Q: What is the target, and where does the binder sit?

A: It is a TusA-related sulfurtransferase from Streptomyces, possibly one domain of the full protein. The binder, a nanobody, covers a helix and the neighbouring strands. Every structure and binding effect here, however believable, is computed rather than measured.

Q: The target sequence is: MSAEPHADRAVHALIDAGGEPWSRVRPLLERRCQELPAASLIELHSSDPQVCEAVPGWCAGRGGVVTAHEERDGAALFWIRTPSARSEES

The starting nanobody, numbered sequentially rather than by an antibody scheme, is: DVQLVESGGGLVQPGGSLRLSCAASESIAGILILAWYRQGPGEQRELVAVISSSGNTSYADSVKGRFTISRDNAKNMVYLLMSNLRPEDTAVYYCNRGSREPWGQGTQVTVSS

In silico complex, binder last:
């Protein structure tokens, strides 16, 4: 692989938030972003409308990106790429 | 099921601009997330931009700063304003709510150098 060591390799993590409110989901997302290597993928599942409303703005404010979104069976699924300090340039 | 119909695509030179429109058959006021996707030749469909019902937005890195998603709930329209277009933006563009089947026919955007 290119310049990334083993500990910095991108991963795919799942957060199944169920119906939890944004006040409980936001800290979980923030913790996972801090724990994961740059450009990792967080898959978030939530049936709470407030979470669905908040995720795009939260990503934009944190430098992350929603890379996919689906709605299934009353739940929203978001795929979020975590920010990469080295890829923030152009 | 709400039907979403895309329009506004065309042939444009690099650096040009286009505004895509997405007309909904029913009210979009209660739809929490609406989005634009695109699919280039031989590629998987990818998310370009999302907008929540309260106006929160997020963009793919490849279009950030160049594209703007918006929604007009009164007119049941979603828009994608594309500026500084590049050849790699060439694709069929779709709007959707949560990647639900069926997808519309989409609208072709071709950026030719």
């Amino acid at each position: 692989m290119s310049a990334e060591p083993h500990a910095d390799r991108a991963v795919h993590a799942l957060i199944d938030a169920g119906g939890e409110p944004w006040s409980r989901v936001r800290p979980l997302l923030e913790r996972r972003c801090q724990e994961l290597p740059a450009a990792s993928l967080i898959e978030l599942h939530s049936s709470d409308p407030q979470v669905c409303e908040a995720v795009p703005g939260w990503c934009a404010g944190r430098g992350g990106v929603v890379t996919a979104h689906e709605e299934r069976d009353g739940a929203a699924l978001f795929w979020i790429r975590t920010p990469s300090a080295r890829s923030e340039e152009s | 099921d709400v039907q979403l119909v895309e329009s506004g695509g065309g042939l444009v030179q690099p650096g040009g601009s286009l505004r895509l429109s997405c007309a909904a058959s029913e009210s979009i006021a209660g739809i929490l997330i609406l989005a634009w996707y695109r699919q280039g030749p031989g590629e998987q469909r990818e998310l370009v931009a999302v907008i929540s019902s309260s106006g929160n937005t997020s963009y793919a890195d490849s279009v950030k700063g160049r594209f703007t998603i918006s929604r007009d709930n009164a007119k049941n329209m979603v828009y994608l304003l594309m500026s500084n277009l590049r050849p790699e933006d060439t694709a069929v563009y779709y709007c959707n709510r949560g990647s639900r089947e069926p997808w519309g026919q989409g609208t072709q955007v071709t950026v030719s150098s």

How do they meet?

A: The binder's CDR2 gathers around target Glu53 and Pro56, CDR1 spans helix and strands, and CDR3 runs along target His69 to Glu71. Framework Leu47 rests on target Val66, Thr67 and Ala68. Each mutant alters the best design so far, called the reference, which changes only when a mutant scores above it.

Q: What does p.Arg100Trp do? This CDR3 arginine forms a salt bridge with target Glu71.

A: The mutant scores below the reference, and its placement is uncertain. Tryptophan has no positive charge to offer the glutamate, which probably explains the drop.

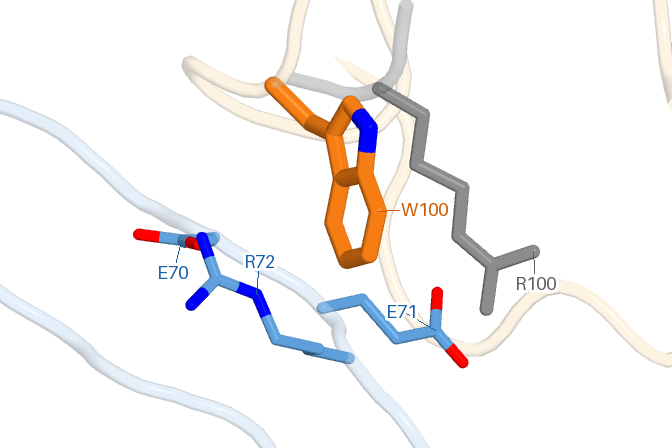
Replacement p.Arg100Trp near target Glu70, Glu71 and Arg72, with the old side chain gray, the new one orange and target residues blue. In every panel, a dashed line is a polar contact in that particular model; a bond that most other predictions lack is treated as absent in the text.

Q: In CDR2, Ser52 touches and hydrogen-bonds to target Glu53. How does p.Ser52Asn fare?

A: It underperforms badly in silico, with no dependable binding geometry. Asparagine can donate hydrogen bonds too, but its longer reach may not suit the spacing to Glu53.

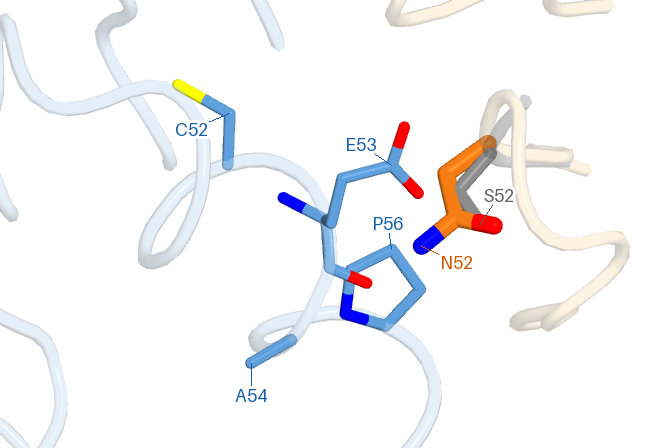
Replacement p.Ser52Asn, overlaid on the reference pose, near target Glu53 and Pro56.

Q: And p.Ile33Phe/p.Thr57Ala? Ile33 in CDR1 lies against target Pro56, His69 and Phe78, while Thr57 in CDR2 only grazes target Pro56, Gly57 and Ala60.

A: The pair scores far below the reference and finds no clear pose. A phenyl ring could crowd the space between helix and strands, though the two effects cannot be separated.

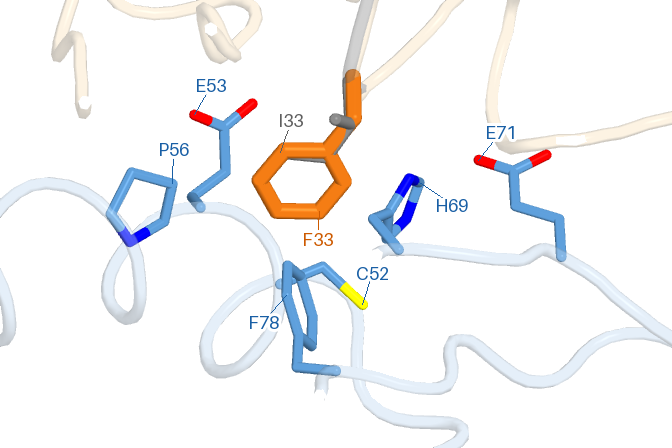
Replacement p.Ile33Phe, overlaid on the reference pose, near target Pro56, His69 and Phe78.

Q: Ser58 in CDR2 contacts target Pro56 and Val66 and hydrogen-bonds to the Val66 backbone. What about p.Ser58Val?

A: It underperforms in silico. The nanobody shifts, leaving Val58 against target Pro56 and Gly57. Binder Leu32 reaches target Cys52, and CDR1 gains backbone hydrogen bonds to target His69 and Glu71. However, binder Ile33 leaves target Pro56 and Phe78, and binder Leu47 leaves target Thr67. Valine lacks a hydroxyl, so a polar anchor is probably being lost.

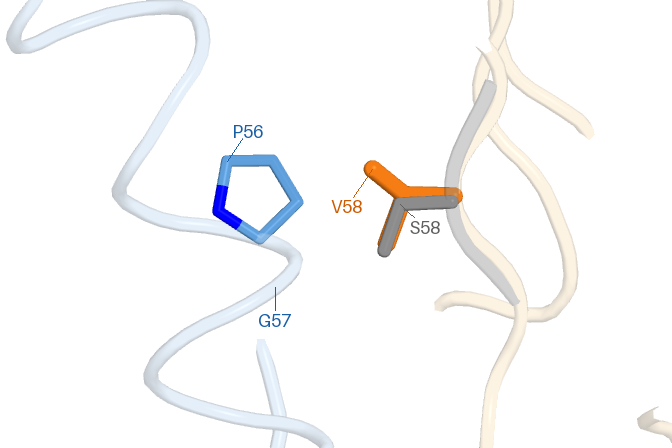
Replacement p.Ser58Val near target Pro56 and Gly57, with the old binder overlaid on the new pose.

Q: What happens with p.Ile33His, at the residue touching target Pro56, His69 and Phe78?

A: This mutant falls far below the reference in score and cannot be placed reliably. A flat, polar ring seems a poor substitute for a branched hydrocarbon on this largely nonpolar patch.

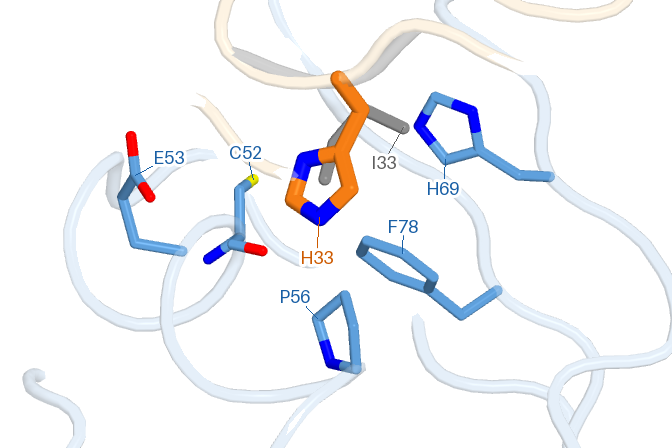
Replacement p.Ile33His, overlaid on the reference pose, near target Pro56, His69 and Phe78.

Q: Take p.Arg97His/p.Ser99Glu in CDR3. Arg97 brushes target Glu71, and Ser99 hydrogen-bonds to the backbone of target His69.

A: Together they underperform heavily in silico, leaving the pose unresolved. Both make the loop less positive or more negative beside target Glu70 and Glu71, so either could contribute.

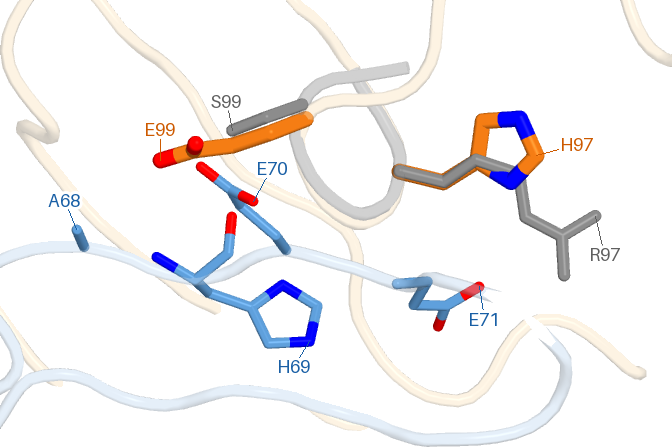
Replacements p.Arg97His/p.Ser99Glu, overlaid on the reference pose, near target His69, Glu70 and Glu71.

Q: How does p.Ile33Met do against that same patch of target Pro56, His69 and Phe78?

A: It scores far below the reference, without a trustworthy pose. Methionine is nonpolar but flexible and unbranched, which suggests that isoleucine's shape matters as well as its hydrophobicity.

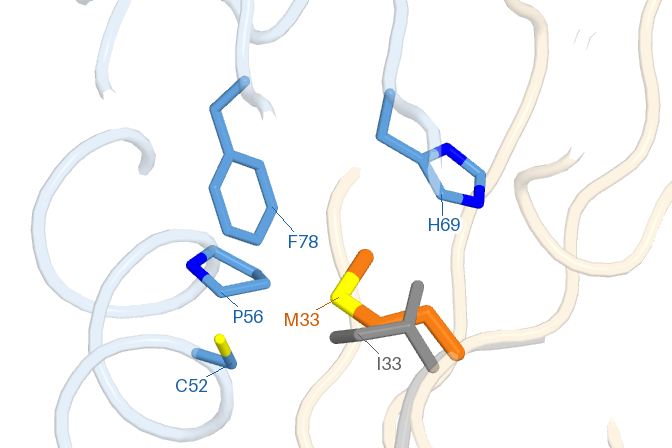
Replacement p.Ile33Met near target Pro56, His69 and Phe78.

Q: Asn56 in CDR2 hydrogen-bonds to the backbone of target Glu53 and rests on target Gly57. What comes of p.Asn56Ser?

A: The mutant underperforms in silico, and its contacts are uncertain. Serine may be too short to reach the helix backbone.

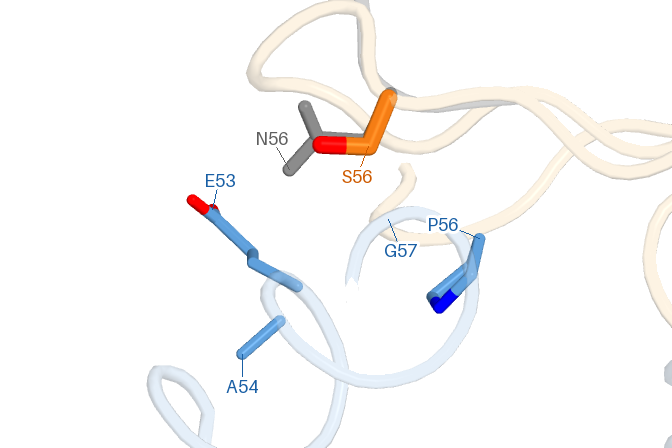
Replacement p.Asn56Ser near target Glu53 and Gly57.

Q: What about p.Ser58Lys, where the serine touches target Pro56 and bonds to the Val66 backbone?

A: Lysine scores far below the reference, and no convincing arrangement emerges. Its long chain would probably carry the charged tip past the backbone that serine reaches.

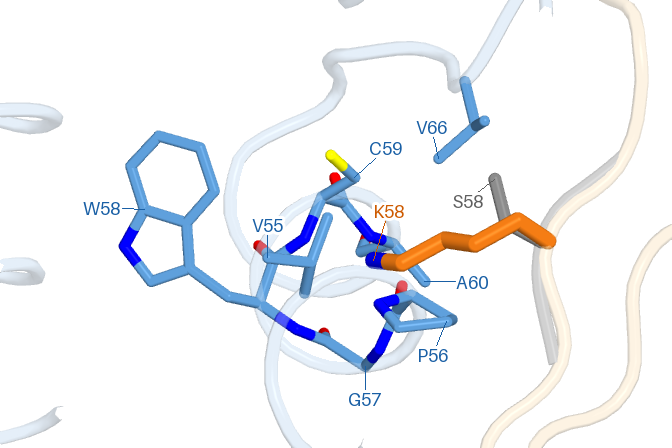
Replacement p.Ser58Lys, overlaid on the reference pose, near target Pro56, Ala60 and Val66.

Q: Leu32 in CDR1 leans on target Pro49 and Glu53. How does p.Leu32His fare?

A: It outperforms the reference in silico and takes its place. His32 keeps both contacts and adds a hydrogen bond to Glu53. The likely advantage is a ring that covers similar surface while giving the carboxylate a polar partner.

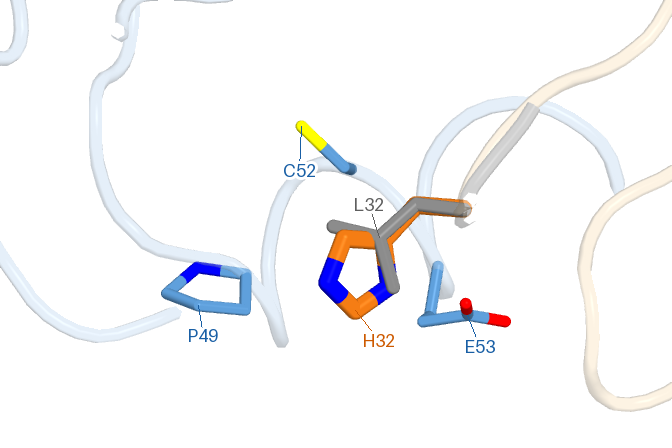
Replacement p.Leu32His near target Pro49, Cys52 and Glu53.

Q: And p.Ser58Tyr/p.Arg97Tyr? Ser58 contacts target Pro56 and Val66, and in this reference Arg97 forms a salt bridge with target Glu71.

A: The double mutant scores far below the reference, with no reliable pose. Bulk at binder position 58, lost charge at 97, or both could be responsible.

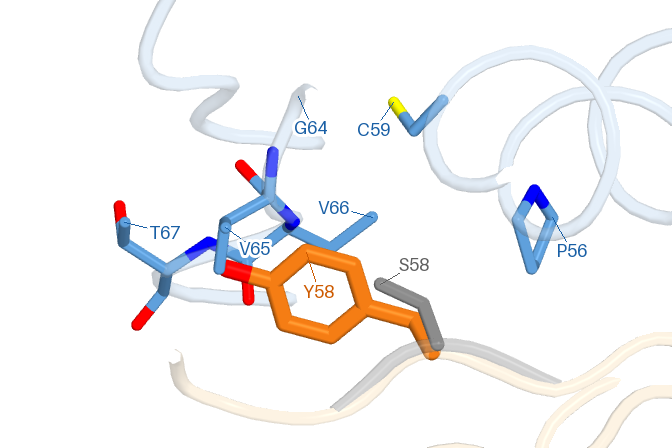
Replacement p.Ser58Tyr, overlaid on the reference pose, near target Pro56, Gly64 and Val66.

Q: What does p.Ser99Ile do, given the serine's hydrogen bond to the backbone of target His69?

A: It underperforms in silico. Ile99 lies against target Ala68 and Trp79, and its backbone bonds to target His69 and Glu70. Binder Tyr37 gains contacts with target His69, and binder Val50 with target Val66. Yet binder Ser58 loses its packing on Val66, and both the Arg97 salt bridge and the Gly98 backbone bond to target Glu71 disappear. The new contacts apparently do not repay these losses.

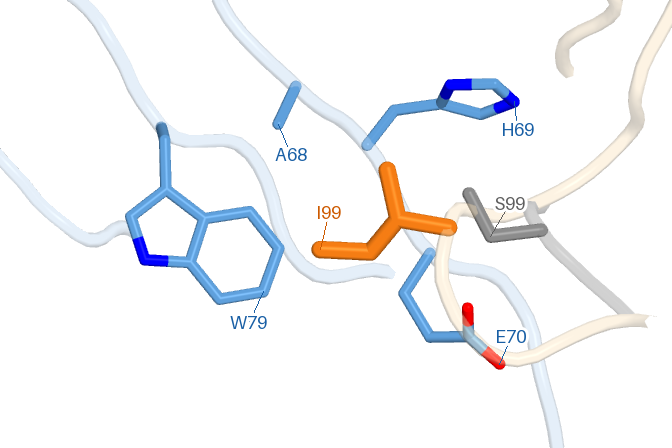
Replacement p.Ser99Ile near target Ala68, His69, Glu70 and Trp79.

Q: His32 touches target Pro49 and hydrogen-bonds to target Glu53. What happens with p.His32Pro?

A: Proline scores below the reference. It still touches Glu53, but the hydrogen bond and the Pro49 contact are gone, as is a bond from binder Tyr37 to the target His69 backbone. Proline cannot donate a hydrogen bond and may also constrain the loop.

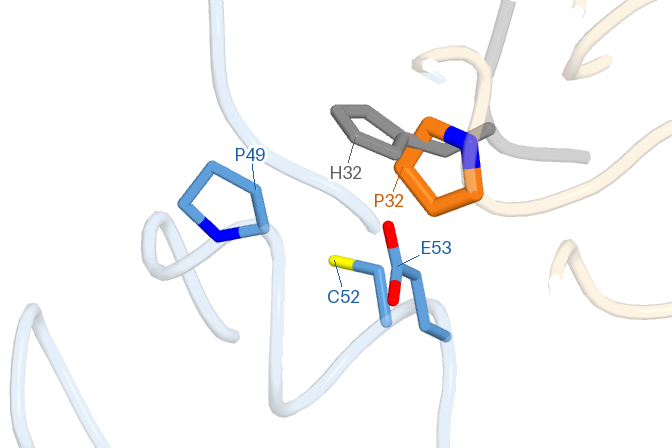
Replacement p.His32Pro near target Pro49 and Glu53.

Q: How about p.Ser52Thr, at the serine that touches and bonds to target Glu53?

A: In silico it underperforms by a wide margin, and its position on the target is unclear. The hydroxyl survives, so the added methyl may disturb the fit in this setting, but there are no dependable contacts to explain it.

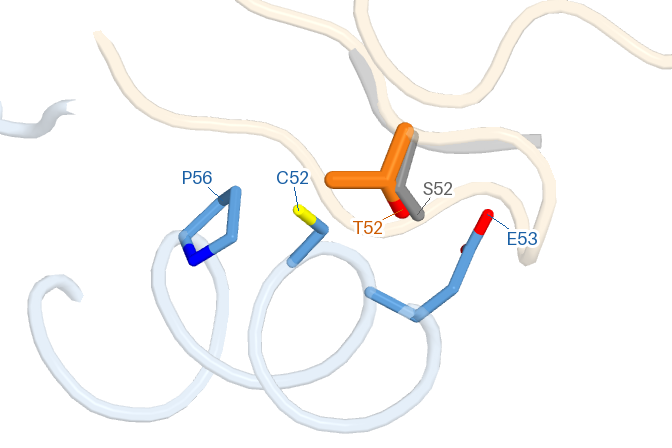
Replacement p.Ser52Thr, overlaid on the reference pose, near target Glu53 and Pro56.

Q: Consider p.Ser58Gly/p.Gly98Leu. Ser58 contacts target Pro56 and Val66, while Gly98 in CDR3 bonds backbone to backbone with target Glu71.

A: This scores far below the reference and yields no credible pose. One replacement removes a hydroxyl and the other adds bulk where the backbones meet, and either could be costly.

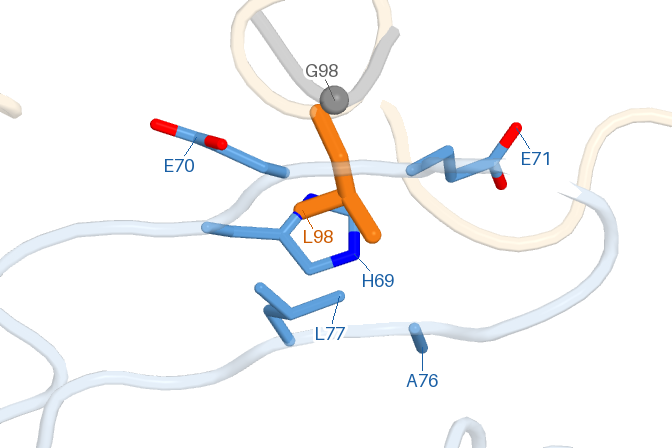
Replacement p.Gly98Leu, overlaid on the reference pose, near target His69, Glu70 and Glu71.

Q: What about p.Ser52Thr/p.Ser58Asn? Ser52 bonds to target Glu53, and Ser58 touches target Pro56 and bonds to the Val66 backbone.

A: The pair scores above the reference and succeeds it, with His32 retained. Thr52 keeps the Glu53 bond and also touches target Pro56, which binder Ile33 releases. Asn58 hydrogen-bonds to the backbone of target Pro56, Gly64 and Val66 and nestles against Pro56, Val65 and Val66.

Since Thr52 alone does so poorly, Asn58 makes the difference in this background, probably because its amide both donates and accepts hydrogen bonds. Whether Thr52 helps alongside it is unknown.

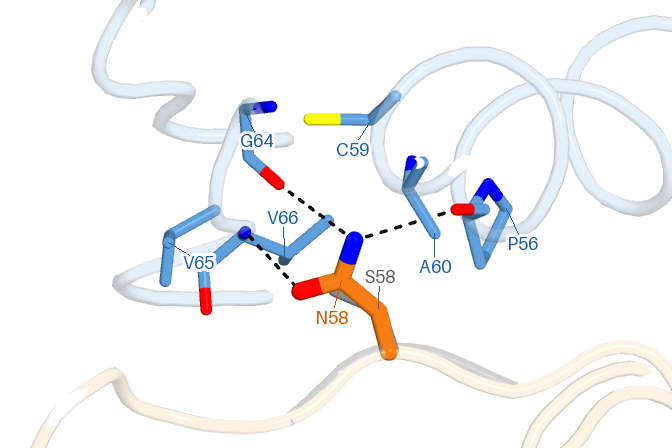
Replacement p.Ser58Asn near target Pro56, Gly64, Val65 and Val66.

Q: How does p.Ser99Ile fare in this reference, where Ser99 bonds to the target His69 backbone and also touches target Glu70?

A: It underperforms severely in silico, this time without a settled pose. Both backgrounds suggest that a small polar residue suits this strand better than a branched hydrocarbon.

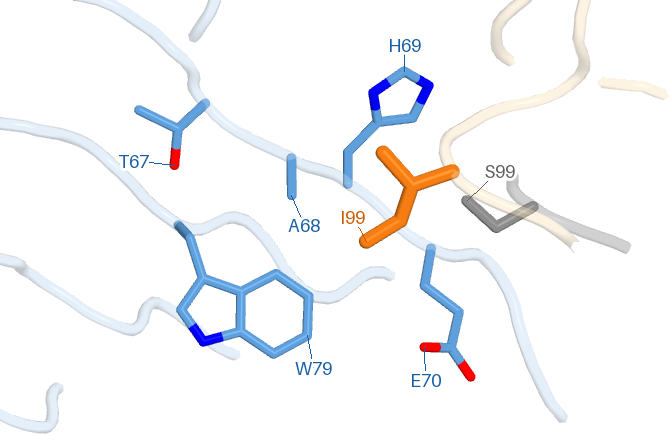
Replacement p.Ser99Ile near target Ala68, His69, Glu70 and Trp79.

Q: And p.Ile33Leu/p.Arg100Ser? Ile33 now rests on target His69 and Phe78, and Arg100 forms its salt bridge with target Glu71.

A: The mutant scores far below the reference. Leu33 keeps that packing and its backbone bonds to target His69 and Glu71, but Ser100 makes no lasting contact. The nanobody shifts: its Tyr37 gains contacts from target Thr67 to His69, its Leu47 leaves Thr67 and Ala68, and its His32 loses the bond to target Glu53. The missing charge and altered branching may both contribute.

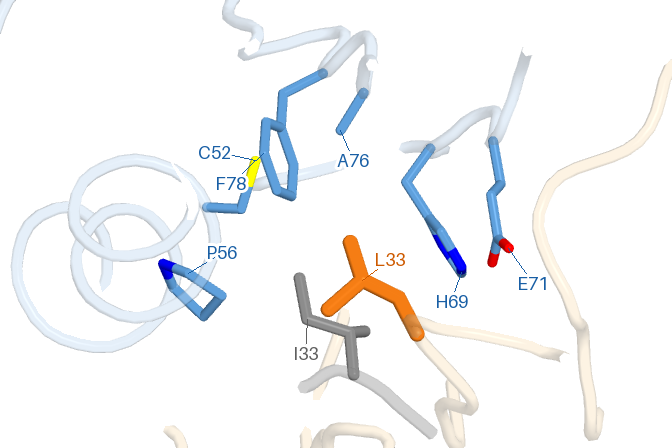
Replacement p.Ile33Leu near target His69, Glu71 and Phe78.

Q: What does p.Gly98Lys do, at the glycine whose backbone bonds to that of target Glu71?

A: Lysine underperforms sharply in silico and gives no firm pose. Despite the acidic neighbours, added charge does not help here. The close backbone approach may depend on glycine's small size or flexibility.

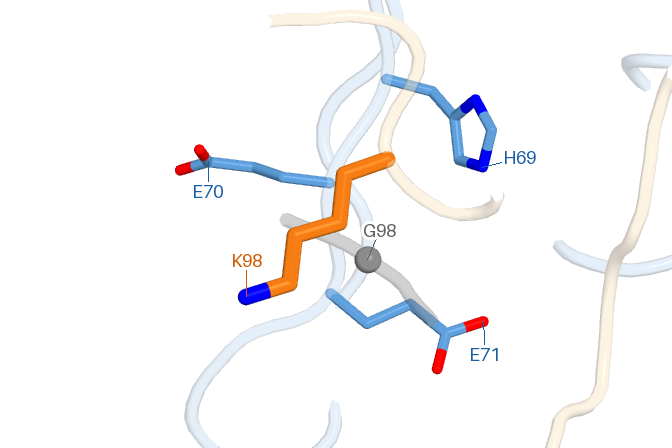
Replacement p.Gly98Lys near target His69, Glu70 and Glu71.

Q: Which design is best overall?

A: It is p.Leu32His/p.Ser52Thr/p.Ser58Asn, which scores far above the starting nanobody, although its predicted interface is only moderately confident.

Its sequence is: DVQLVESGGGLVQPGGSLRLSCAASESIAGIHILAWYRQGPGEQRELVAVITSSGNTNYADSVKGRFTISRDNAKNMVYLLMSNLRPEDTAVYYCNRGSREPWGQGTQVTVSS

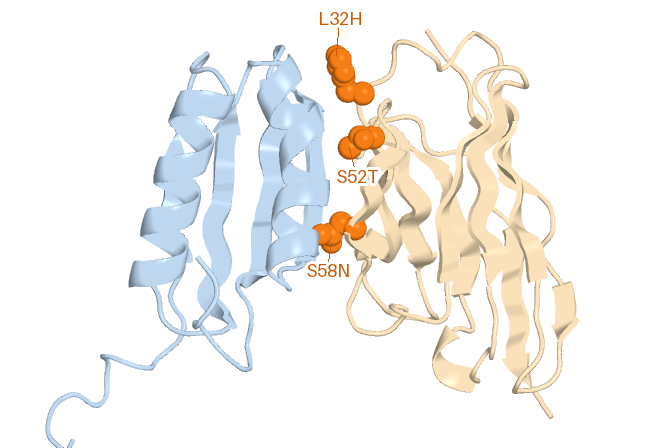
The final complex, with the target pale blue, the binder pale orange and side chains that differ from the start as orange spheres.

Q: What does this target want from a binder?

A: The predictions favor hydrogen-bond donors around target Glu53, supplied by binder His32, Thr52, Ser53 and Ser54. They favor an amide at binder position 58 for the backbone of target Pro56, Gly64 and Val66, and Thr52 is supported only in its company. Asparagine is also preferred to serine at binder position 56.

Nonpolar packing comes from binder Ile33 on target His69 and Phe78, binder Val50 on target Pro56, and binder Leu47 on target Val66 to Ala68. Along target His69 to Glu71, the predictions favor small Gly98 and Ser99 flanked by positive Arg97 and Arg100. Binder Asp61 also pairs with target Arg81, though its importance is untested.

The changes to avoid, by these predictions, are reshaping Ile33, putting long or nonpolar side chains at binder position 58, adding bulk at 98 or 99, and removing the positive charge facing target Glu71.